The target is a helix-turn-helix transcriptional regulator from Bacillota, possibly a single domain of it.

Target sequence: MALSDEIILIRKKGYCTQVEFAERIGVSFSTVNRWETGKMSPNVSTMKRLKAYCDALNIEFGNVEKAWLERESNPDENKENKK

Starting nanobody binder (both chains are numbered sequentially): QVQLQESGGGLVQAGGSLRLSCAASGNISRIFWTGWYRQAPGKERELVASILSDGDTDYADSVKGRFTISRDNAKNTVYLQMNSLKPEDTAVYYCAAPAAVPRGRGGSTYVPYLYWGQGTQVTVSS

The predicted pose of the binder on its target:
Amino acid sequence: MALSDEIILIRKKGYCTQVEFAERIGVSFSTVNRWETGKMSPNVSTMKRLKAYCDALNIEFGNVEKAWLERESNPDENKENKK
Amino acid sequence: QVQLQESGGGLVQAGGSLRLSCAASGNISRIFWTGWYRQAPGKERELVASILSDGDTDYADSVKGRFTISRDNAKNTVYLQMNSLKPEDTAVYYCAAPAAVPRGRGGSTYVPYLYWGQGTQVTVSS
């Protein structure tokens, strides 16, 4: 599964809209939208927030983490972002 | 249940400073970060600063370098030090903390619930 799909899945497992998810993660709505449309990848800081969300809710983080790490194996993707 | 109590708001001249406090009580064990939102009249609520349990912090671009979030774990209190205040900082400031709460019986499924304080007014006059 693509990273964007994995992020949508963890949001839906917490029963959140994008606005609610942004609030629970502590990022902007536009950040969540860009993650879920594949226009941006989380940086390390926001991955920590996603992990904290998953750990607190007993959601498996491994698939999101695997997809995030594998984005480097696709040389056509240029998904550097600022914090 | 979690209860959040803000204090420290008020009226200050531009260029001045205020320190907001947010004391947390109740079932605080599953809070995974605490932060400050603000909402000016007619504007959308925005997150201005947050702090994770490990101490990692984040700030909106509009407040970077002027606002500092910190935590005193012994008091279960998060602070927002606001320096170099501008009229544009005028808003109601809300403390917020998301926590995992059980979705239903069984206790293995959780949902995130966002707890809010009552808000404290900050007014910056020119």

All structures and outcomes here are computed predictions, and none reflects a measured affinity.

In prediction, p.Pro112Glu + p.Leu114Ala appears to impair binding severely. In the starting design, which remains the baseline, CDR3 Pro112 packs against target Gly14, Cys16, Arg24, Tyr53 and Leu57, and its backbone hydrogen-bonds to target Arg24. Binder Leu114 rests on target Glu23. The variant has no reliable pose. Burying a charge and shortening leucine are both plausible costs.

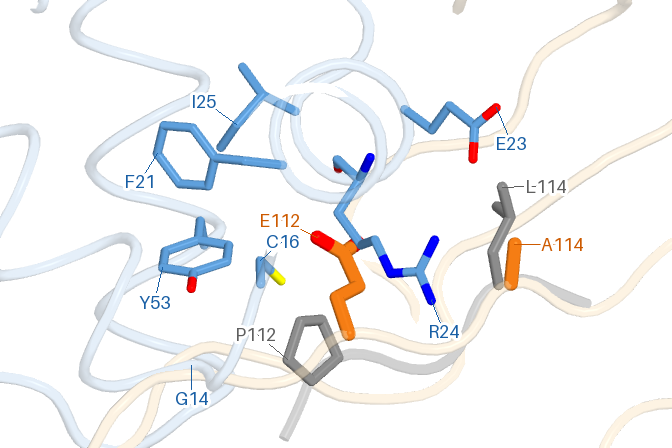
p.Pro112Glu + p.Leu114Ala is overlaid on the earlier pose near target Glu23, Arg24 and Tyr53, with old side chains gray, new ones orange and target residues blue. Throughout, dashed lines are the polar contacts of just the one model drawn; the text counts only contacts that most of the models share.

The variant p.Ala100Gly + p.Tyr110Trp appears highly detrimental to predicted binding and is dropped. Binder Ala100 normally touches target Ala56 and Leu57, and binder Tyr110 shares that leucine. No dependable complex emerges after mutation. Glycine may loosen CDR3, or tryptophan may crowd the patch.

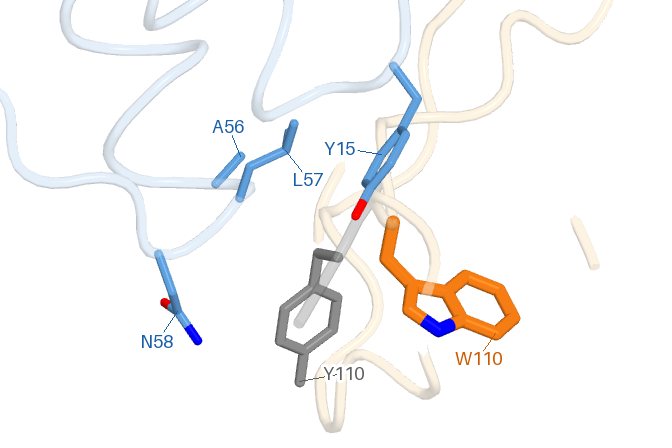
p.Tyr110Trp is overlaid on the earlier pose beside target Leu57 and Asn58.

If the binder is edited by p.Leu114Met, it is predicted to bind more strongly. Leucine packs only against target Glu23, whereas methionine also reaches target Arg24. Its longer, flexible chain probably lies better along the aliphatic stems of these charged residues. This variant becomes the baseline.

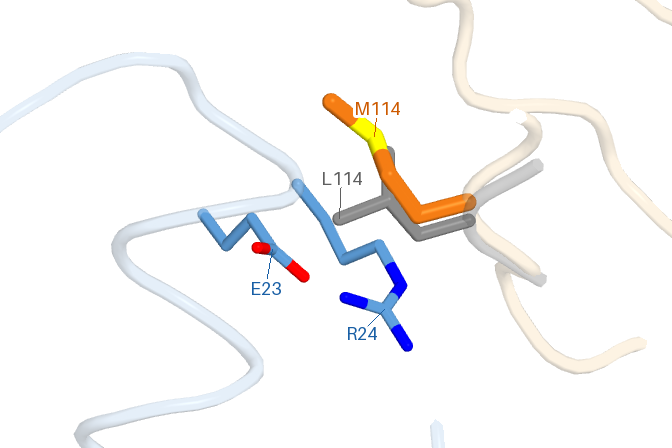
p.Leu114Met is shown with target Glu23 and Arg24.

Think of p.Arg30Met + p.Phe32Ala as a large predicted downgrade. In CDR1, Arg30 grazes target Ala56, while methionine makes no stable contact. Binder Phe32 covers target Ala52, Tyr53 and Ala56, a nonpolar helical surface that alanine scarcely reaches. Binder Trp33 and Ser50 lose their hydrogen bonds, and new framework contacts with target Glu23 suggest a shifted pose. The baseline stands.

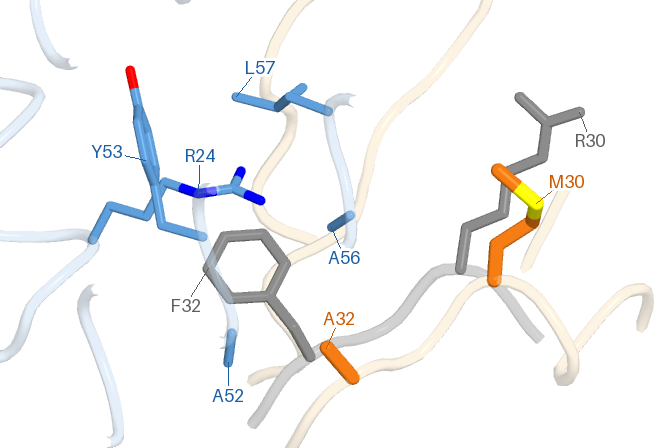
p.Arg30Met + p.Phe32Ala is shown with target Ala52, Tyr53 and Ala56.

The modelled interface of p.Phe32Ile + p.Pro112Ser is likely better than that of the baseline. Binder Ile32 keeps phenylalanine's three packing partners with less bulk. Binder Ser112 gives up most of proline's packing but retains the backbone hydrogen bond to target Arg24 and adds one through its hydroxyl. Either change could account for the gain, and both are carried forward.

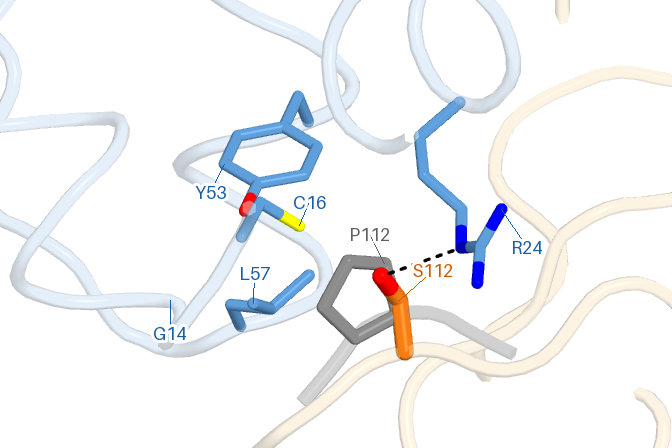
p.Pro112Ser is shown with target Arg24, Tyr53 and Leu57.

If the binder undergoes p.Asp56Leu + p.Ser112Arg, the complex is expected to form much less readily. CDR2 Asp56 makes a salt bridge with target Lys48 that leucine cannot supply. Binder Arg112 puts a long cation where serine bonds to target Arg24, inviting crowding and repulsion. The variant cannot be placed with confidence and is discarded.

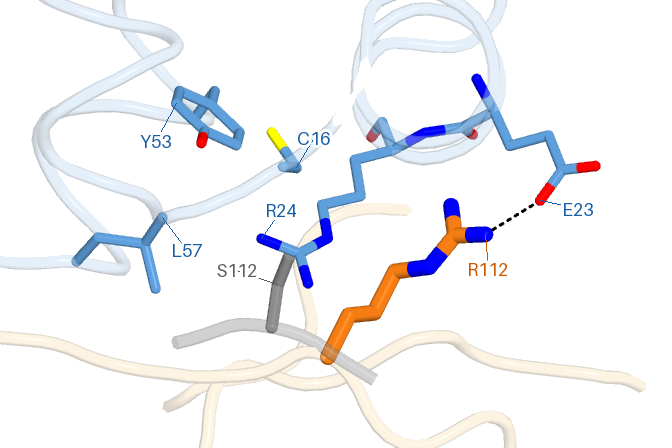
p.Ser112Arg is shown with target Glu23, Arg24 and Tyr53.

The combination p.Ser50Gly + p.Arg103Lys + p.Tyr110His appears to impair modelled binding. Glycine removes the hydrogen bond from binder position 50 to target Arg49. Binder Lys103 still packs on target Tyr15, while binder His110 stays against target Leu57 and turns packing on target Asn58 into a hydrogen bond. Binder Arg30 also loses a bond to the target Ala56 backbone. The lost bonds may outweigh the gains, and the baseline is unchanged.

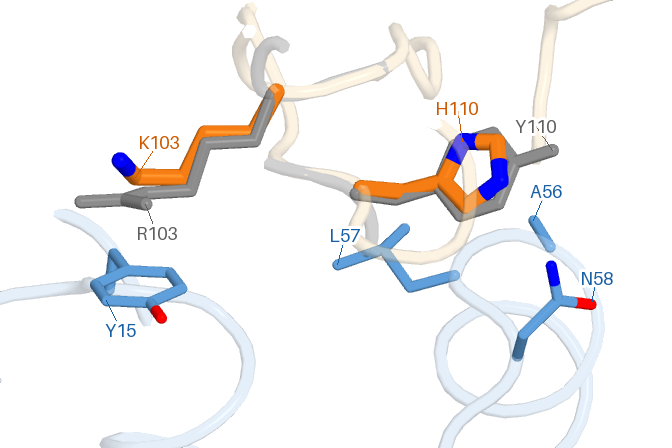
p.Arg103Lys + p.Tyr110His is shown with target Tyr15, Leu57 and Asn58.

The variant p.Ile32Val + p.Ser50Asn + p.Leu52Ile appears beneficial to predicted binding. Binder Val32 keeps target Ala52 and Tyr53 but releases Ala56. Binder Asn50 preserves the hydrogen bond to target Arg49, and binder Ile52 keeps target Lys48 and Arg49 but releases Ala52. The gain may lie with unmutated binder Asp56, which adds a hydrogen bond to target Ser45, plus a salt bridge and backbone hydrogen bond to target Arg49. All three mutations enter the baseline.

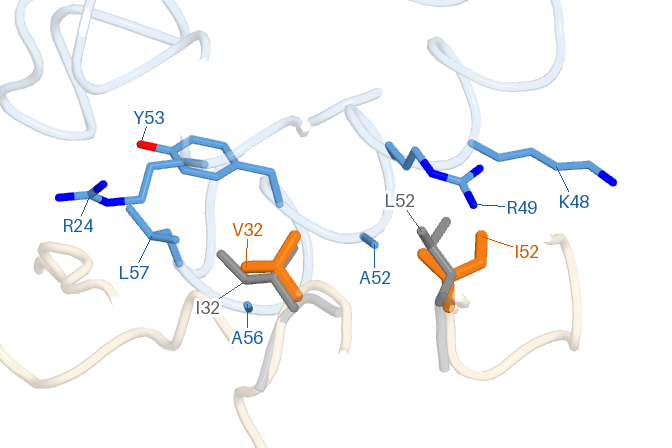
p.Ile32Val + p.Leu52Ile is shown with target Lys48, Arg49, Ala52 and Tyr53.

Edited by p.Thr57Trp + p.Asp58Ile + p.Ser112Val, the binder is predicted to bind far less strongly. Binder Trp57, like threonine, hardly meets the target. Binder Ile58 exchanges a salt bridge with target Lys83 for packing on target Arg49, which loses its bridge to binder Asp56. Binder Val112 adds packing on target Tyr53 and Leu57 but lacks the hydroxyl that bonds to target Arg24. Nonpolar contact seems a poor substitute for these interactions, and none of the mutations is kept.

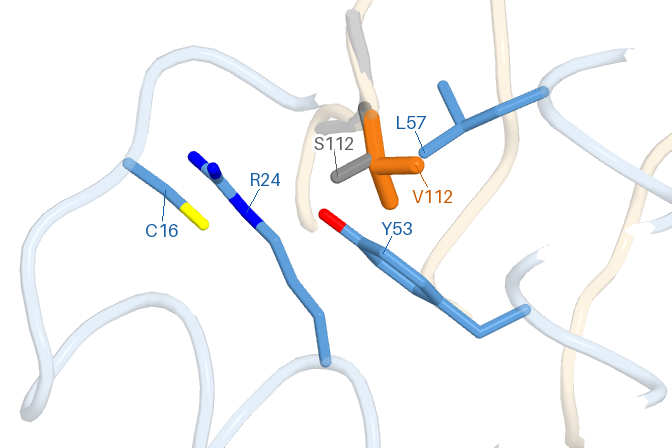
p.Ser112Val is shown with target Arg24, Tyr53 and Leu57.

Think of p.Tyr113Arg as roughly neutral for predicted binding. Both side chains only brush target Arg24, which may explain the tolerance, although binder Ser112 loses its backbone hydrogen bond. The baseline retains tyrosine.

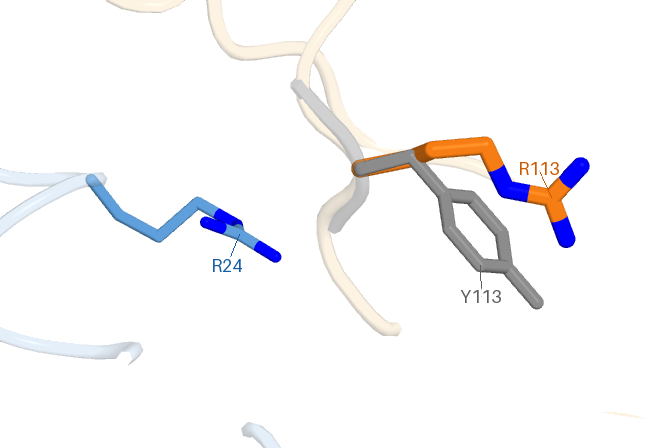
p.Tyr113Arg is shown with target Arg24.

The computed interface of p.Ala100Ser + p.Tyr113Arg is likely worse than that of the baseline, which is retained. Binder Arg113 remains peripheral and is about neutral alone, implicating binder Ser100. Serine keeps alanine's packing on target Ala56 and Leu57 and adds a hydrogen bond to the Ala56 backbone, yet binder Asp56 loses its bridge to target Lys48. A hydroxyl may be costly to bury against this nonpolar patch.

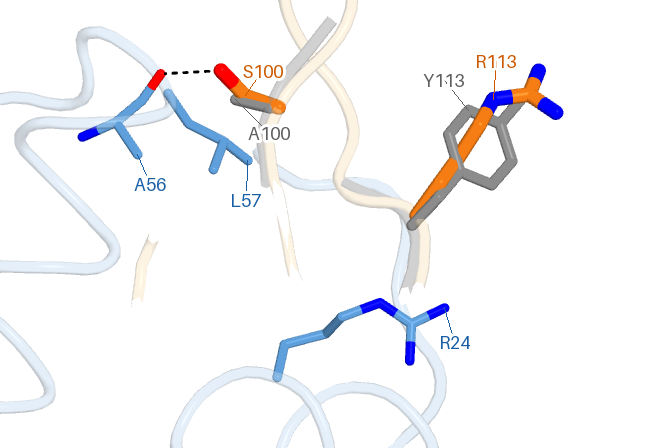
p.Ala100Ser + p.Tyr113Arg is shown with target Arg24, Ala56 and Leu57.

If the binder undergoes p.Asn50Asp + p.Asp58Gly + p.Arg103Val, the complex is expected to form far less readily. Binder Asp50 converts a hydrogen bond with target Arg49 into a salt bridge, but binder Asp56 loses both its links to that arginine, suggesting competition between the carboxylates. Binder Gly58 forfeits the bridge to target Lys83, and binder Val103 loses steady contact with target Tyr15. The variant is set aside.

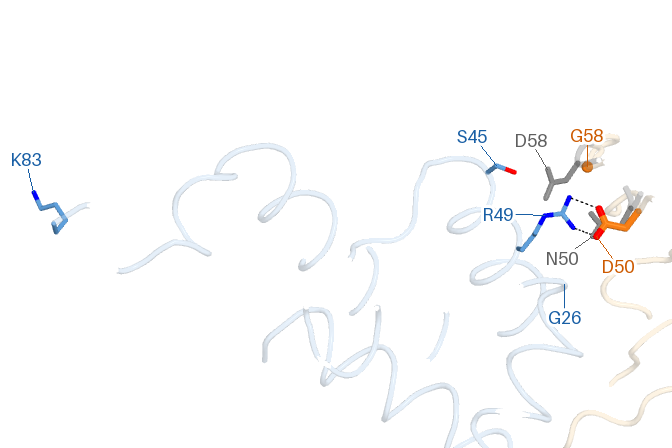
p.Asn50Asp + p.Asp58Gly is shown with target Arg49 and Lys83.

The combination p.Trp33Phe + p.Arg103Ile + p.Val111Ile appears to impair predicted binding greatly and is not adopted. Binder Phe33 packs along target Arg24, Ile25 and Gly26, but lacks the indole NH with which tryptophan bonds to the Arg24 backbone. Binder Ile103 largely loses target Tyr15, whereas binder Ile111 maintains valine's contact with it. The missing bond and shorter reach are both possible causes.

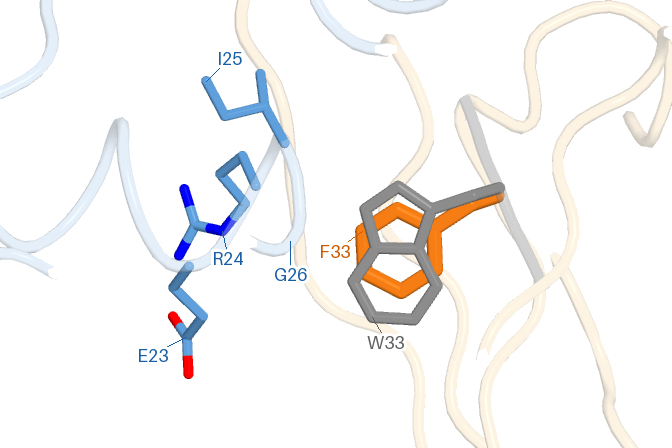
p.Trp33Phe is shown with target Arg24, Ile25 and Gly26.

The variant p.Arg30Lys + p.Val32Ser + p.Asp56Asn appears strongly detrimental to modelled binding. Binder Lys30 loses arginine's hydrogen bond to the target Ala56 backbone, and binder Ser32 keeps target Ala52 but loses Tyr53. Binder Asn56 still hydrogen-bonds to target Ser45 and Arg49 but, being neutral, loses the bridges to target Lys48 and Arg49. Each mutation removes something, so no single cause is established. The baseline holds.

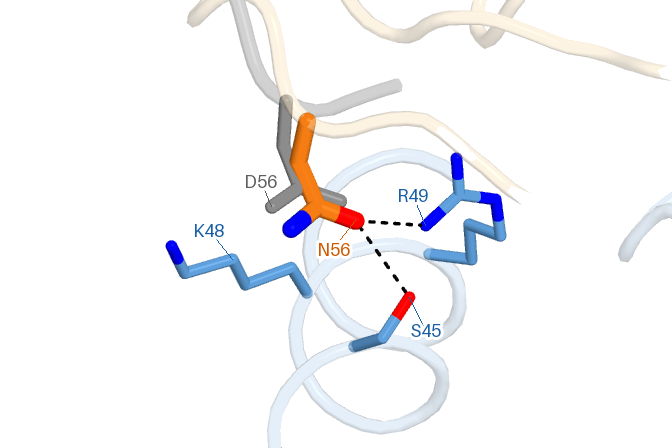
p.Asp56Asn is shown with target Ser45, Lys48 and Arg49.

Edited by p.Ile52Trp, the binder is expected to bind much less strongly. Isoleucine lies against target Lys48 and Arg49, whereas tryptophan leaves Lys48 and reaches target Ile25 and Ala52. Contacts appear elsewhere, but binder Val32 loses target Tyr53, binder Asn50 its bond to target Arg49, and binder Asp56 its bond to target Ser45. The bulky ring probably displaces its neighbors, and isoleucine stays.

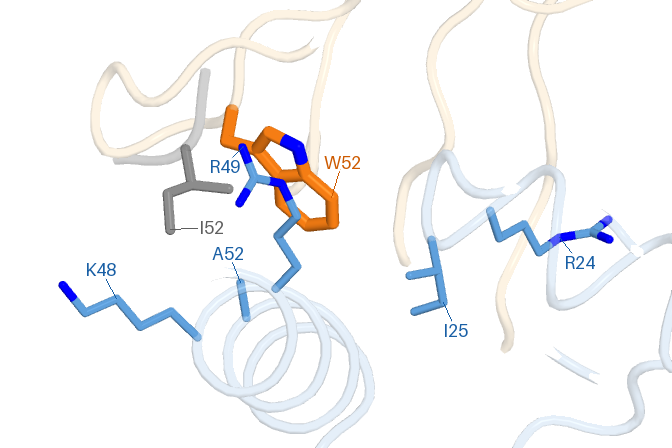
p.Ile52Trp is shown with target Ile25, Lys48, Arg49 and Ala52.

Think of p.Val32Phe + p.Asp56Ser + p.Arg103Ile as a major predicted downgrade. Binder Phe32 extends valine's packing to target Arg24, Ala56 and Leu57. However, binder Ser56 loses aspartate's whole network with target Ser45, Lys48 and Arg49, binder Ile103 leaves target Tyr15, and binder Met114 leaves target Arg24. Since phenylalanine is accommodated in earlier baselines, these losses are the likelier explanation. The variant is dropped.

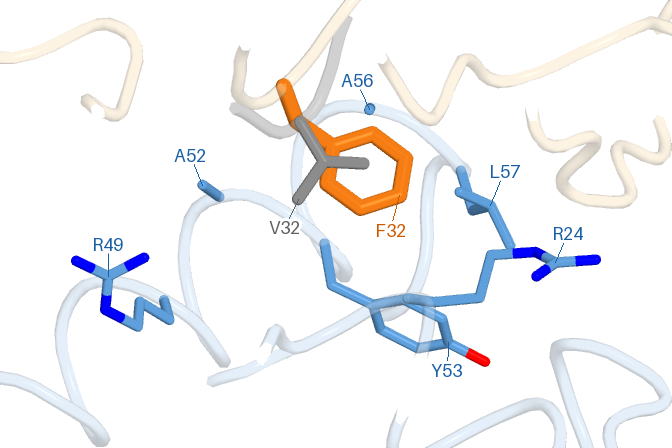
p.Val32Phe is shown with target Ala52, Tyr53, Ala56 and Leu57.

The modelled interface of p.Ser112Ile is likely worse than that of the baseline. Isoleucine keeps the backbone hydrogen bond to target Arg24 and adds packing on target Arg24, Tyr53 and Leu57, but loses serine's side-chain bond. Binder Asp56 also loses its bridge to target Lys48, and binder Val111 leaves target Tyr15. The small hydroxyl seems more valuable here than extra nonpolar bulk, so serine stays.

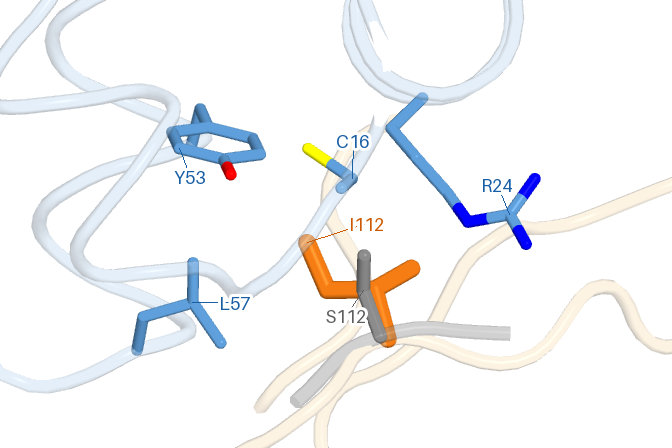
p.Ser112Ile is shown with target Arg24, Tyr53 and Leu57.

The best design overall is the baseline carrying p.Phe32Val + p.Ser50Asn + p.Leu52Ile + p.Pro112Ser + p.Leu114Met. Its interface is confidently modelled, and its predicted binding far exceeds that of the start.

Final sequence: QVQLQESGGGLVQAGGSLRLSCAASGNISRIVWTGWYRQAPGKERELVANIISDGDTDYADSVKGRFTISRDNAKNTVYLQMNSLKPEDTAVYYCAAPAAVPRGRGGSTYVSYMYWGQGTQVTVSS

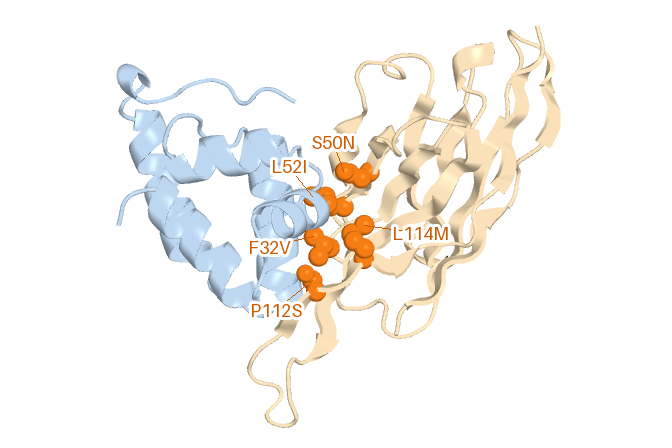
The whole final complex is shown with the target pale blue, the binder pale orange and side chains differing from the start as orange spheres.

The predictions favor a binder that surrounds target Arg24, with Trp33 bonding to its backbone, a small Ser112 supplying hydrogen bonds and a flexible Met114 packing alongside. At target Ser45, Lys48 and Arg49, they favor an acidic binder Asp56, supported by a neutral, polar Asn50 and a compact Ile52, with binder Asp58 pairing with target Lys83.

The nonpolar surface of target Ala52, Tyr53, Ala56 and Leu57 suits hydrophobic binder residues such as Val32 and Ala100, flanked by Arg30 and Tyr110. Target Tyr15 is served by binder Val111 and a long side chain such as Arg103. Several of these preferences rest on combined mutations and remain tentative.

On the binder, the predictions argue against tryptophan at 52, charged or branched nonpolar residues at 112, serine at 100, very small residues at 32 and loss of the acid at 56. Added contacts tend not to help when they come at the expense of the existing polar network.